A tryptophan flanked by glutamate, lysine and methionine side chains marks the binding site on this target, a DUF309 domain-containing protein from Bacillaceae. The binder is a three-helix miniprotein of 66 residues. All structures are computed, and whether a substitution strengthens, weakens or maintains binding is predicted rather than measured.

Target sequence: MRKSKGVGTKLNYPKAWIDYLIYFHTDQDFFECHEVLEEHWKNEGMKGNLWPGLIQIAVALYHQRRSNMNGAKRMITSGIQKLYEERNALIELGLDVDTLFEVLENRKKEIDQQKEFTSIALPMSHPLLHACLKKSAKTEEDWKTKRIPDDQIIHKHRLRDRTPVIEEREKQKLQKKRTL

Starting binder: MSEFSEEEKRMIRYFALRFMMVYPNFEPDEEEKEEFLEYIKKEVPDLSEEERKEFYKAILEQVKKE

Modelled complex:
């Protein structure tokens, strides 16, 4: 029997969710954030607002960092609206939901004011953070270290075919181009 | 919209999110449009060219809703 506070506490987080968080916080690679969750959402039947909402948050940040403020504004606004409908699911994903909406609404305000991108962190419970640190092989200190993403991350643009994304990951693991 | 199945409507929504990520002002040029049409062709290969163009139009309408 699962231990819970009225809603089940997940024993395992989806792999795509953990990957999203790692890309989001370590590399600040918002393009990869949307890729991994879109694939996950597709595999689950493209239903609901949970994954689209989280995807749109990453898309908004991608556009903000590239100074595409109209796109950023549309995405953050729509993403927040979707996520308001998914409060219990966000709790089950290990987020501090009240803090999440404070963080997102503040970022929306900054986008409305045409402010430049600054680093942002999603409010993770300790079990969720631990899962991310374990998979990424990072310490909490590493996770909190600010990184300046290179231009290849900021301007990443790949149309639809995940083969280049998969090959890029395998190059970082050396010579396994065909394993995915 | 009423002419698309529920599965097709879900796919249109999926494609709309990918469209919005790739095109910064949601206004691709002709080369970018052809790229996206080719992507649709790979993902939904049973569509005729005319049906693919209708699918693309529905995706743009979904983008406006987002």
């Amino acid at each position: 029997m699962r231990k819970s506070k009225g809603v089940g506490t997940k024993l395992n987080y989806p792999k795509a969710w953990i990957d999203y968080l790692i890309y989001f916080h370590t590399d600040q690679d918002f393009f990869e954030c949307h890729e991994v969750l879109e694939e996950h959402w597709k595999n689950e039947g493209m239903k609901g607002n949970l994954w689209p909402g989280l995807i749109q948050i990453a898309v908004a940040l991608y556009h903000q960092r590239r100074s595409n403020m109209n796109g950023a504004k549309r995405m953050i606004t729509s993403g927040i609206q979707k996520l308001y409908e998914e409060r219990n699911a966000l709790i089950e994903l290990g987020l501090d939901v009240d803090t999440l909406f404070e963080v997102l609404e503040n970022r929306k305000k900054e986008i409305d004011q045409q402010k430049e991108f600054t680093s942002i962190a999603l409010p993770m419970s300790h079990p969720l953070l631990h899962a991310c640190l374990k998979k990424s092989a990072k310490t909490e200190e590493d996770w909190k270290t600010k990184r300046i993403p290179d231009d290849q991350i900021i301007h990443k643009h790949r149309l639809r075919d995940r083969t280049p994304v998969i090959e890029e990951r395998e190059k970082q693991k050396l010579q396994k181009k065909r394993t995915l | 919209m009423s002419e698309f199945s529920e599965e097709e409507k879900r796919m249109i929504r999926y494609f709309a999110l990918r469209f919005m990520m790739v095109y910064p002002n949601f206004e691709p040029d002709e080369e970018e449009k052809e790229e996206f049409l080719e992507y649709i062709k790979k993902e939904v290969p049973d569509l005729s060219e005319e049906e693919r163009k209708e699918f693309y139009k529905a995706i743009l309408e979904q983008v406006k809703k987002e």

The binder's first helix places R13, Y14 and L17 around that tryptophan, W41, and sets M21 in a pocket formed by target F31, H34, V59 and Y62. Each design is compared with the parent sequence, meaning the best binder up to that point.

## Design 1: Across the three helices

M20V+E43M+V63F+E66Y is inferior by the score. Binder positions 20 and 63 keep their backbone hydrogen bonds, but M43 gives up a salt bridge to target K42. The terminal Y66 lies against target Q56 and M75, losing the glutamate's bridge to K82. The missing charge pairs may contribute, although no substitution is isolated.

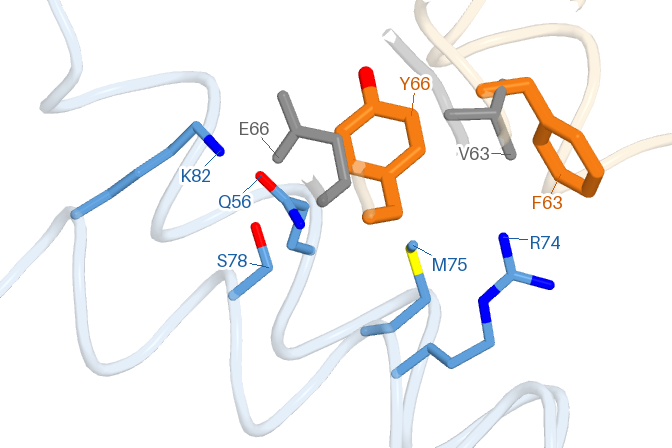
E66Y and V63F near target Q56, R74, M75 and K82, with old side chains gray, new ones orange and target residues blue. These views use one predicted model apiece and draw its polar contacts as dashes; only those that persist from model to model count as bonds in the text.

## Design 2: The loop proline

P24G also scores as inferior. In the loop after helix 1, proline rests against target N68, whereas glycine offers it a backbone hydrogen bond. In this parent sequence, that bond may not make up for the ring's contact and rigidity.

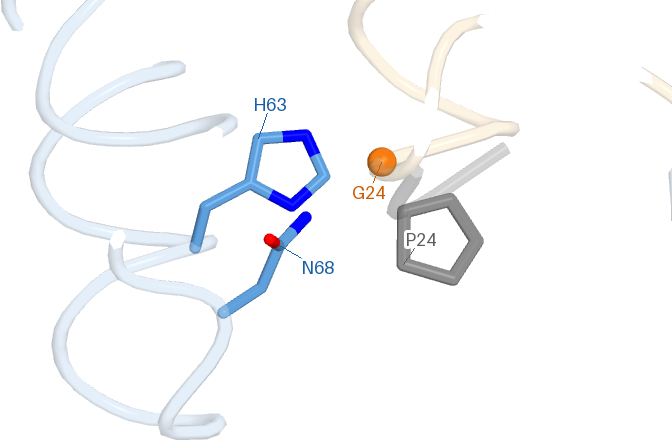
P24G beside target H63 and N68.

## Design 3: The arginine beside the tryptophan

R13L leaves the score essentially level and is not adopted. Leucine preserves helix 1's contact with target W41 but loses the hydrogen bonds to G48 and N49, and the binder shifts. Removing a positive charge near target K82 may offset that loss.

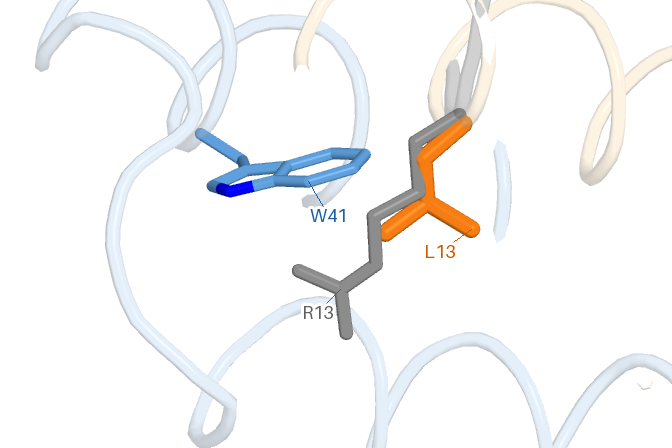
R13L at target W41, with the old binder laid onto the new pose.

## Design 4: A larger ring on helix 2

By the score, Y39W is inferior to the parent sequence. The tyrosine has no stable partner on the target, while tryptophan reaches target L159. This added contact does not explain the decline.

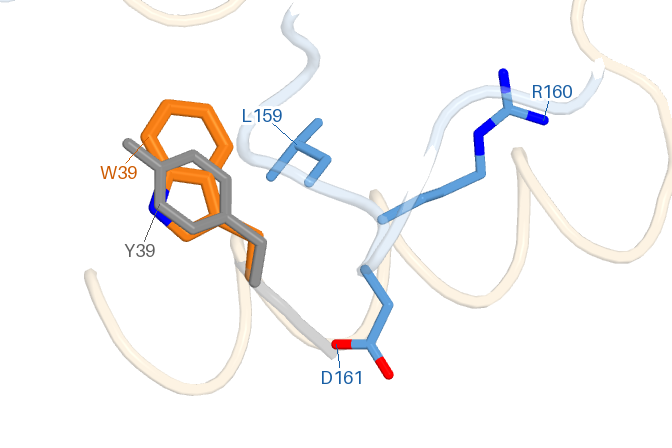
Y39W near target L159, R160 and D161.

## Design 5: Arginines and aromatics

R10T+R13K+F36Y+Y39M is far inferior. On helix 1, T10 still touches target M46 but lacks the hydrogen bond to G45, and K13 holds none of arginine's contacts around W41. On helix 2, Y36 leaves target L159 and position 39 remains unengaged. Loosening both helices together is a plausible cause.

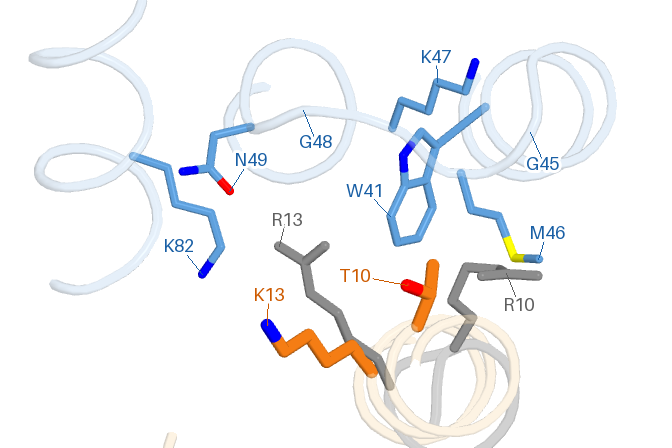
R13K and R10T near target W41, G45, M46, G48 and N49.

## Design 6: Along helix 1

E7Y+Y14V+R18K+M21F is superior by the score and becomes the parent sequence. Y7 gives a previously idle position a contact with target M46. V14 meets the same target residues as the bulkier tyrosine: E38, W41, K42 and M46. K18 keeps the salt bridge to target E35, drops the one to E38 and lies against H34 and L159.

F21 takes over methionine's pocket, where a rigid ring may suit the aromatic walls of target F31, H34 and Y62. The credit nevertheless belongs to the four substitutions as a group.

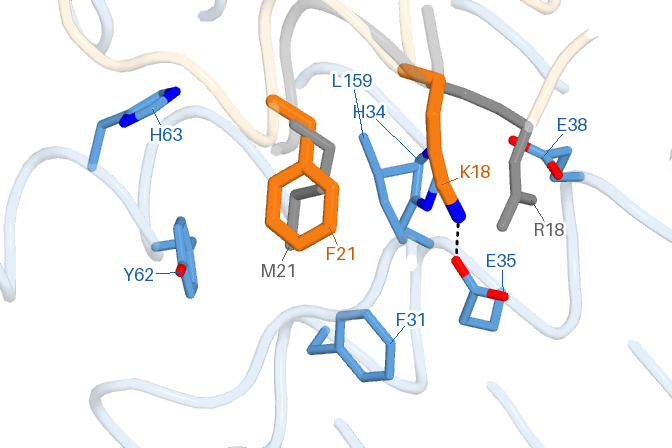
M21F and R18K among target F31, H34, E35, E38 and Y62.

## Design 7: The loop proline in a new setting

P24G, applied to the new parent sequence, scores about the same, and proline stays. Glycine only grazes target H63 and N68. Binder N25 now meets target N70 and G71, while binder F26 leaves G71 and R74. This exchange may explain why the earlier penalty does not recur.

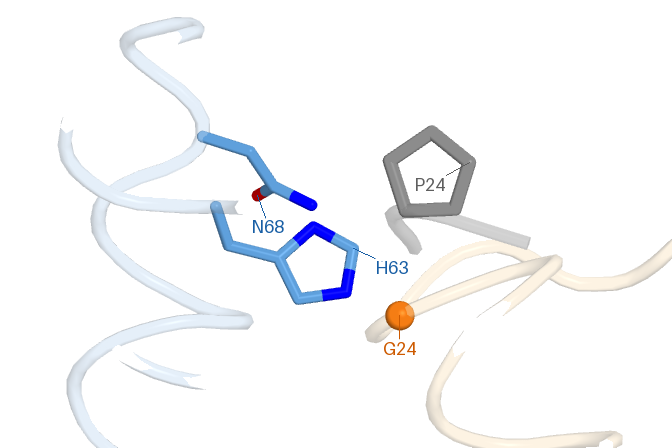
P24G with target H63 and N68.

## Design 8: Rearranged charges

With M11L+R13K+P24E+E66R, the binder is markedly inferior. L11 keeps target M46 but loses K42, and K13 forfeits the hydrogen bonds to target G48 and N49. Reversing the charge at the binder's terminus removes the bridge to target K82. A new salt bridge from binder E24 to the target's own R66 apparently cannot compensate.

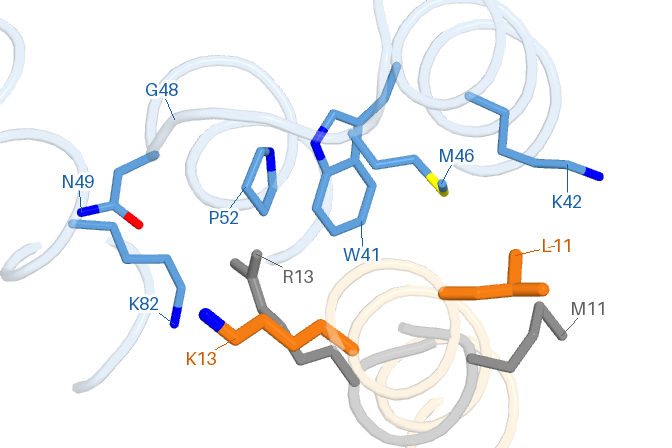
R13K and M11L near target W41, K42, M46, G48 and N49.

## Design 9: A branched side chain

M11I is on a par with the parent sequence and is not retained. Isoleucine maintains helix 1's hydrophobic contact with target M46 while losing K42, which suggests that the latter contact matters little.

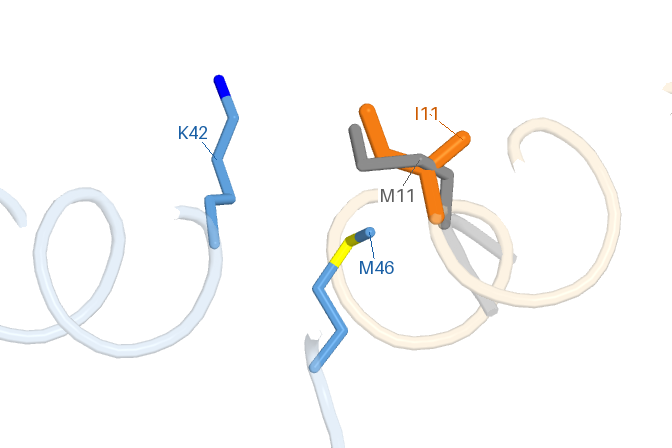
M11I beside target K42 and M46.

## Design 10: Helix 1, loop and terminus

R10Y+R13A+P24S+E66W proves far inferior by the score. The binder cannot be placed reliably, so its new contacts are unknown. The replaced side chains supply hydrogen bonds to target G45, G48 and N49, contact with N68 and the bridge to K82, and losing them together may leave too few anchors.

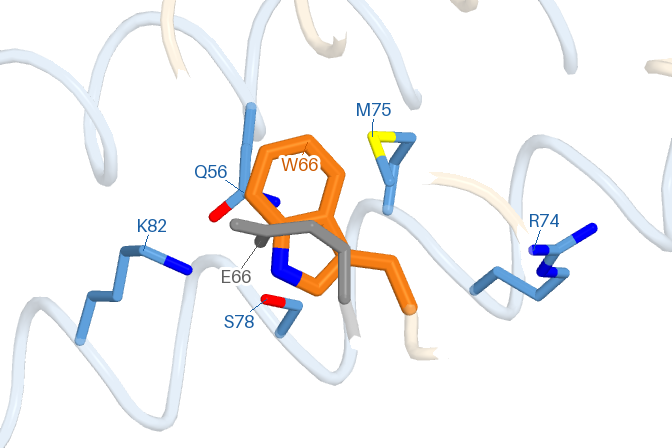
E66W with target Q56, R74, M75, S78 and K82.

## Design 11: An amide on helix 2

E43N makes no appreciable difference to the score, and glutamate remains. The shorter, neutral asparagine loses the salt bridge to target K42. That pair seems dispensable on its own, as solvent-exposed salt bridges often are.

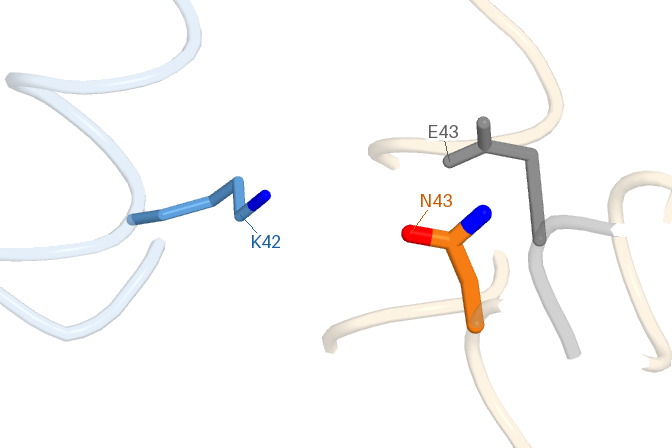
E43N near target K42.

## Design 12: Glycine in helix 1

R10G is superior by the score and is carried forward. Arginine hydrogen-bonds to the backbone of target G45 and leans on M46, but it also brings a positive charge close to K47. Glycine scarcely reaches M46, and target K47 now pairs with binder E6. Farther away, binder E35 gains a bridge to target R162. Trading repulsion for attraction probably outweighs the lost hydrogen bond. Threonine and tyrosine also remove the charge, but their companion substitutions could mask any benefit.

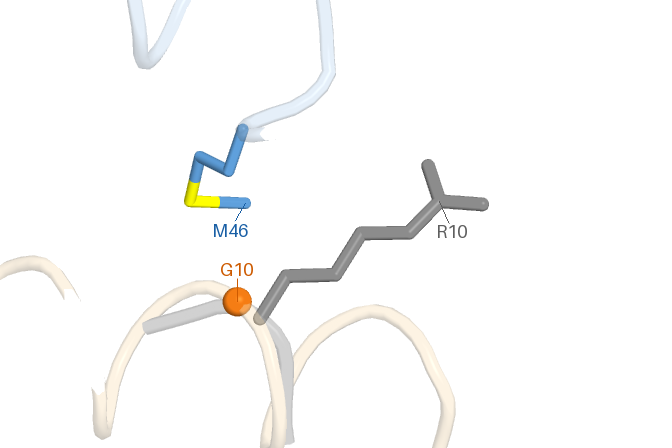
R10G at target M46, with the old binder laid onto the new pose.

## Design 13: Hydrophobic side chains on two helices

G10W+R13M+F21L+E32Y is inferior by a wide margin. W10 meets target K42 in a shifted pose, and binder Y7 and M11 both lose M46, so the added bulk may displace this end of helix 1. M13 only brushes target W41, L21 loses target H34, and Y32 exchanges a salt bridge with target R169 for contact with L159. Any of these could contribute.

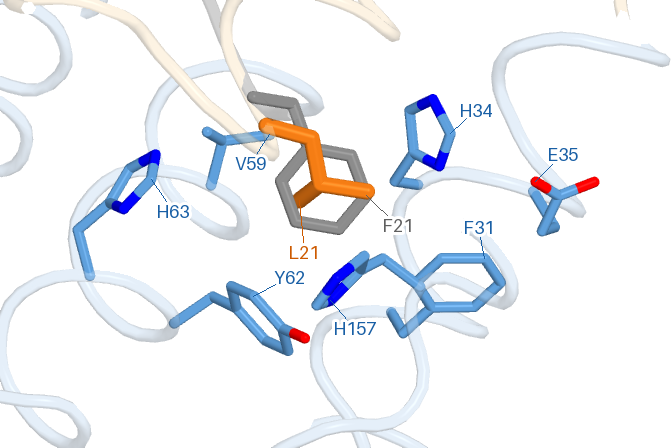
F21L among target F31, H34, V59 and Y62.

## Design 14: Two reversions and two glutamates

The score rates V14Y+K18R+E35D+E43Q as inferior. Y14 gains a hydrogen bond to target E39 but loses M46. R18 pairs with target E35 alone, where the parent's lysine now engages E35, E38 and H34. On helix 2, D35 and Q43 lose their bridges to target R162 and K42. Since E43N is tolerated, the other three substitutions are the likelier causes.

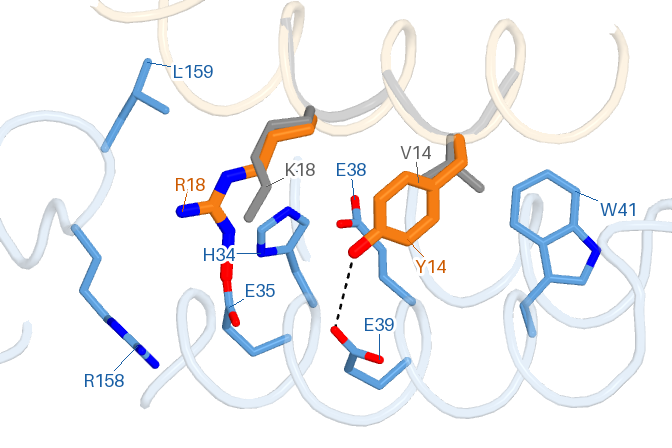
V14Y and K18R near target H34, E35, E38, E39 and W41.

## Design 15: The pocket and the loop

V14I+F21L+F26W+E27G is greatly inferior, and the pose moves. I14 loses target K42, although L21 still touches the same pocket residues as phenylalanine. In the loop, F26 lies across target G71, R74 and M75, whereas W26 merely skims R74; position 27 has no stable contact either way. The larger ring may fit poorly and glycine may loosen the loop. Both designs containing F21L fare badly, but neither isolates it.

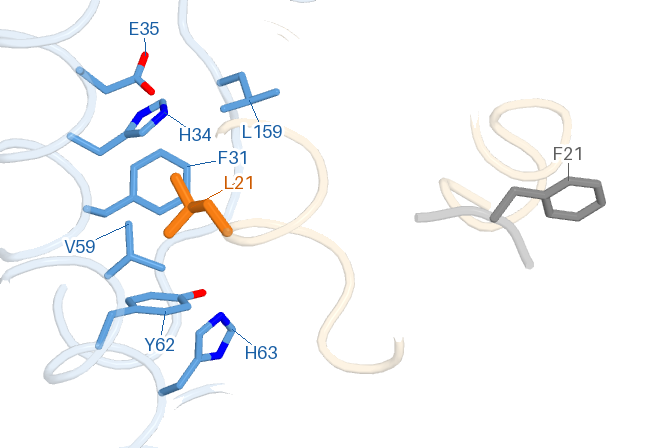
F21L among target F31, H34, V59 and Y62, with the old binder laid onto the new pose.

## What the predictions favor

The best binder is design 12, which carries E7Y+R10G+Y14V+R18K+M21F. It is far superior to the starting sequence by the score, and its interface is predicted with confidence.

Final binder: MSEFSEYEKGMIRVFALKFMFVYPNFEPDEEEKEEFLEYIKKEVPDLSEEERKEFYKAILEQVKKE

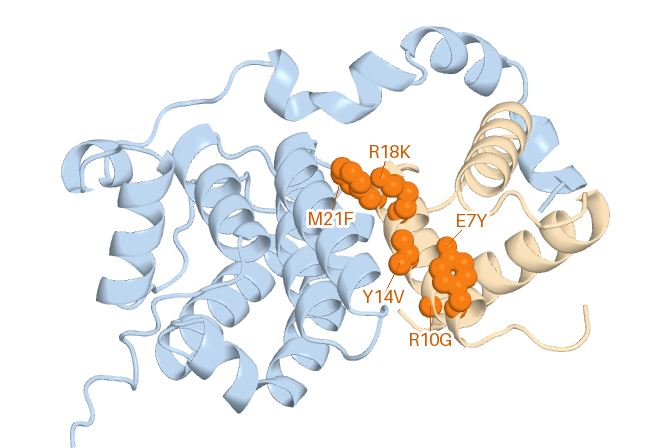
The final complex, with the target pale blue, the binder pale orange and side chains that differ from the start as orange spheres.

Helix 1 carries the core of the modelled interface. The predictions favor hydrophobic side chains at binder positions 7 and 11 against target M46, compact V14 alongside L17 at target W41, lysine at 18 facing target E35 and E38, and phenylalanine at 21 in the aromatic pocket. The preferences at 7, 14, 18 and 21 rest on combined substitutions, and L17 is never varied. The one isolated gain is glycine at 10, which suggests keeping positive charge, and perhaps bulk, away from target M46 and K47.

Around this core, the favored binder keeps F26 against target G71, R74 and M75, and glutamates at 32, 35 and 66 opposite target R169, R162 and K82, respectively. Isoleucine at 11, leucine at 13 and asparagine at 43 are each tolerated alone. The predictions disfavor tryptophan at binder position 39 and combinations that remove several polar contacts at once, particularly those that also replace R13.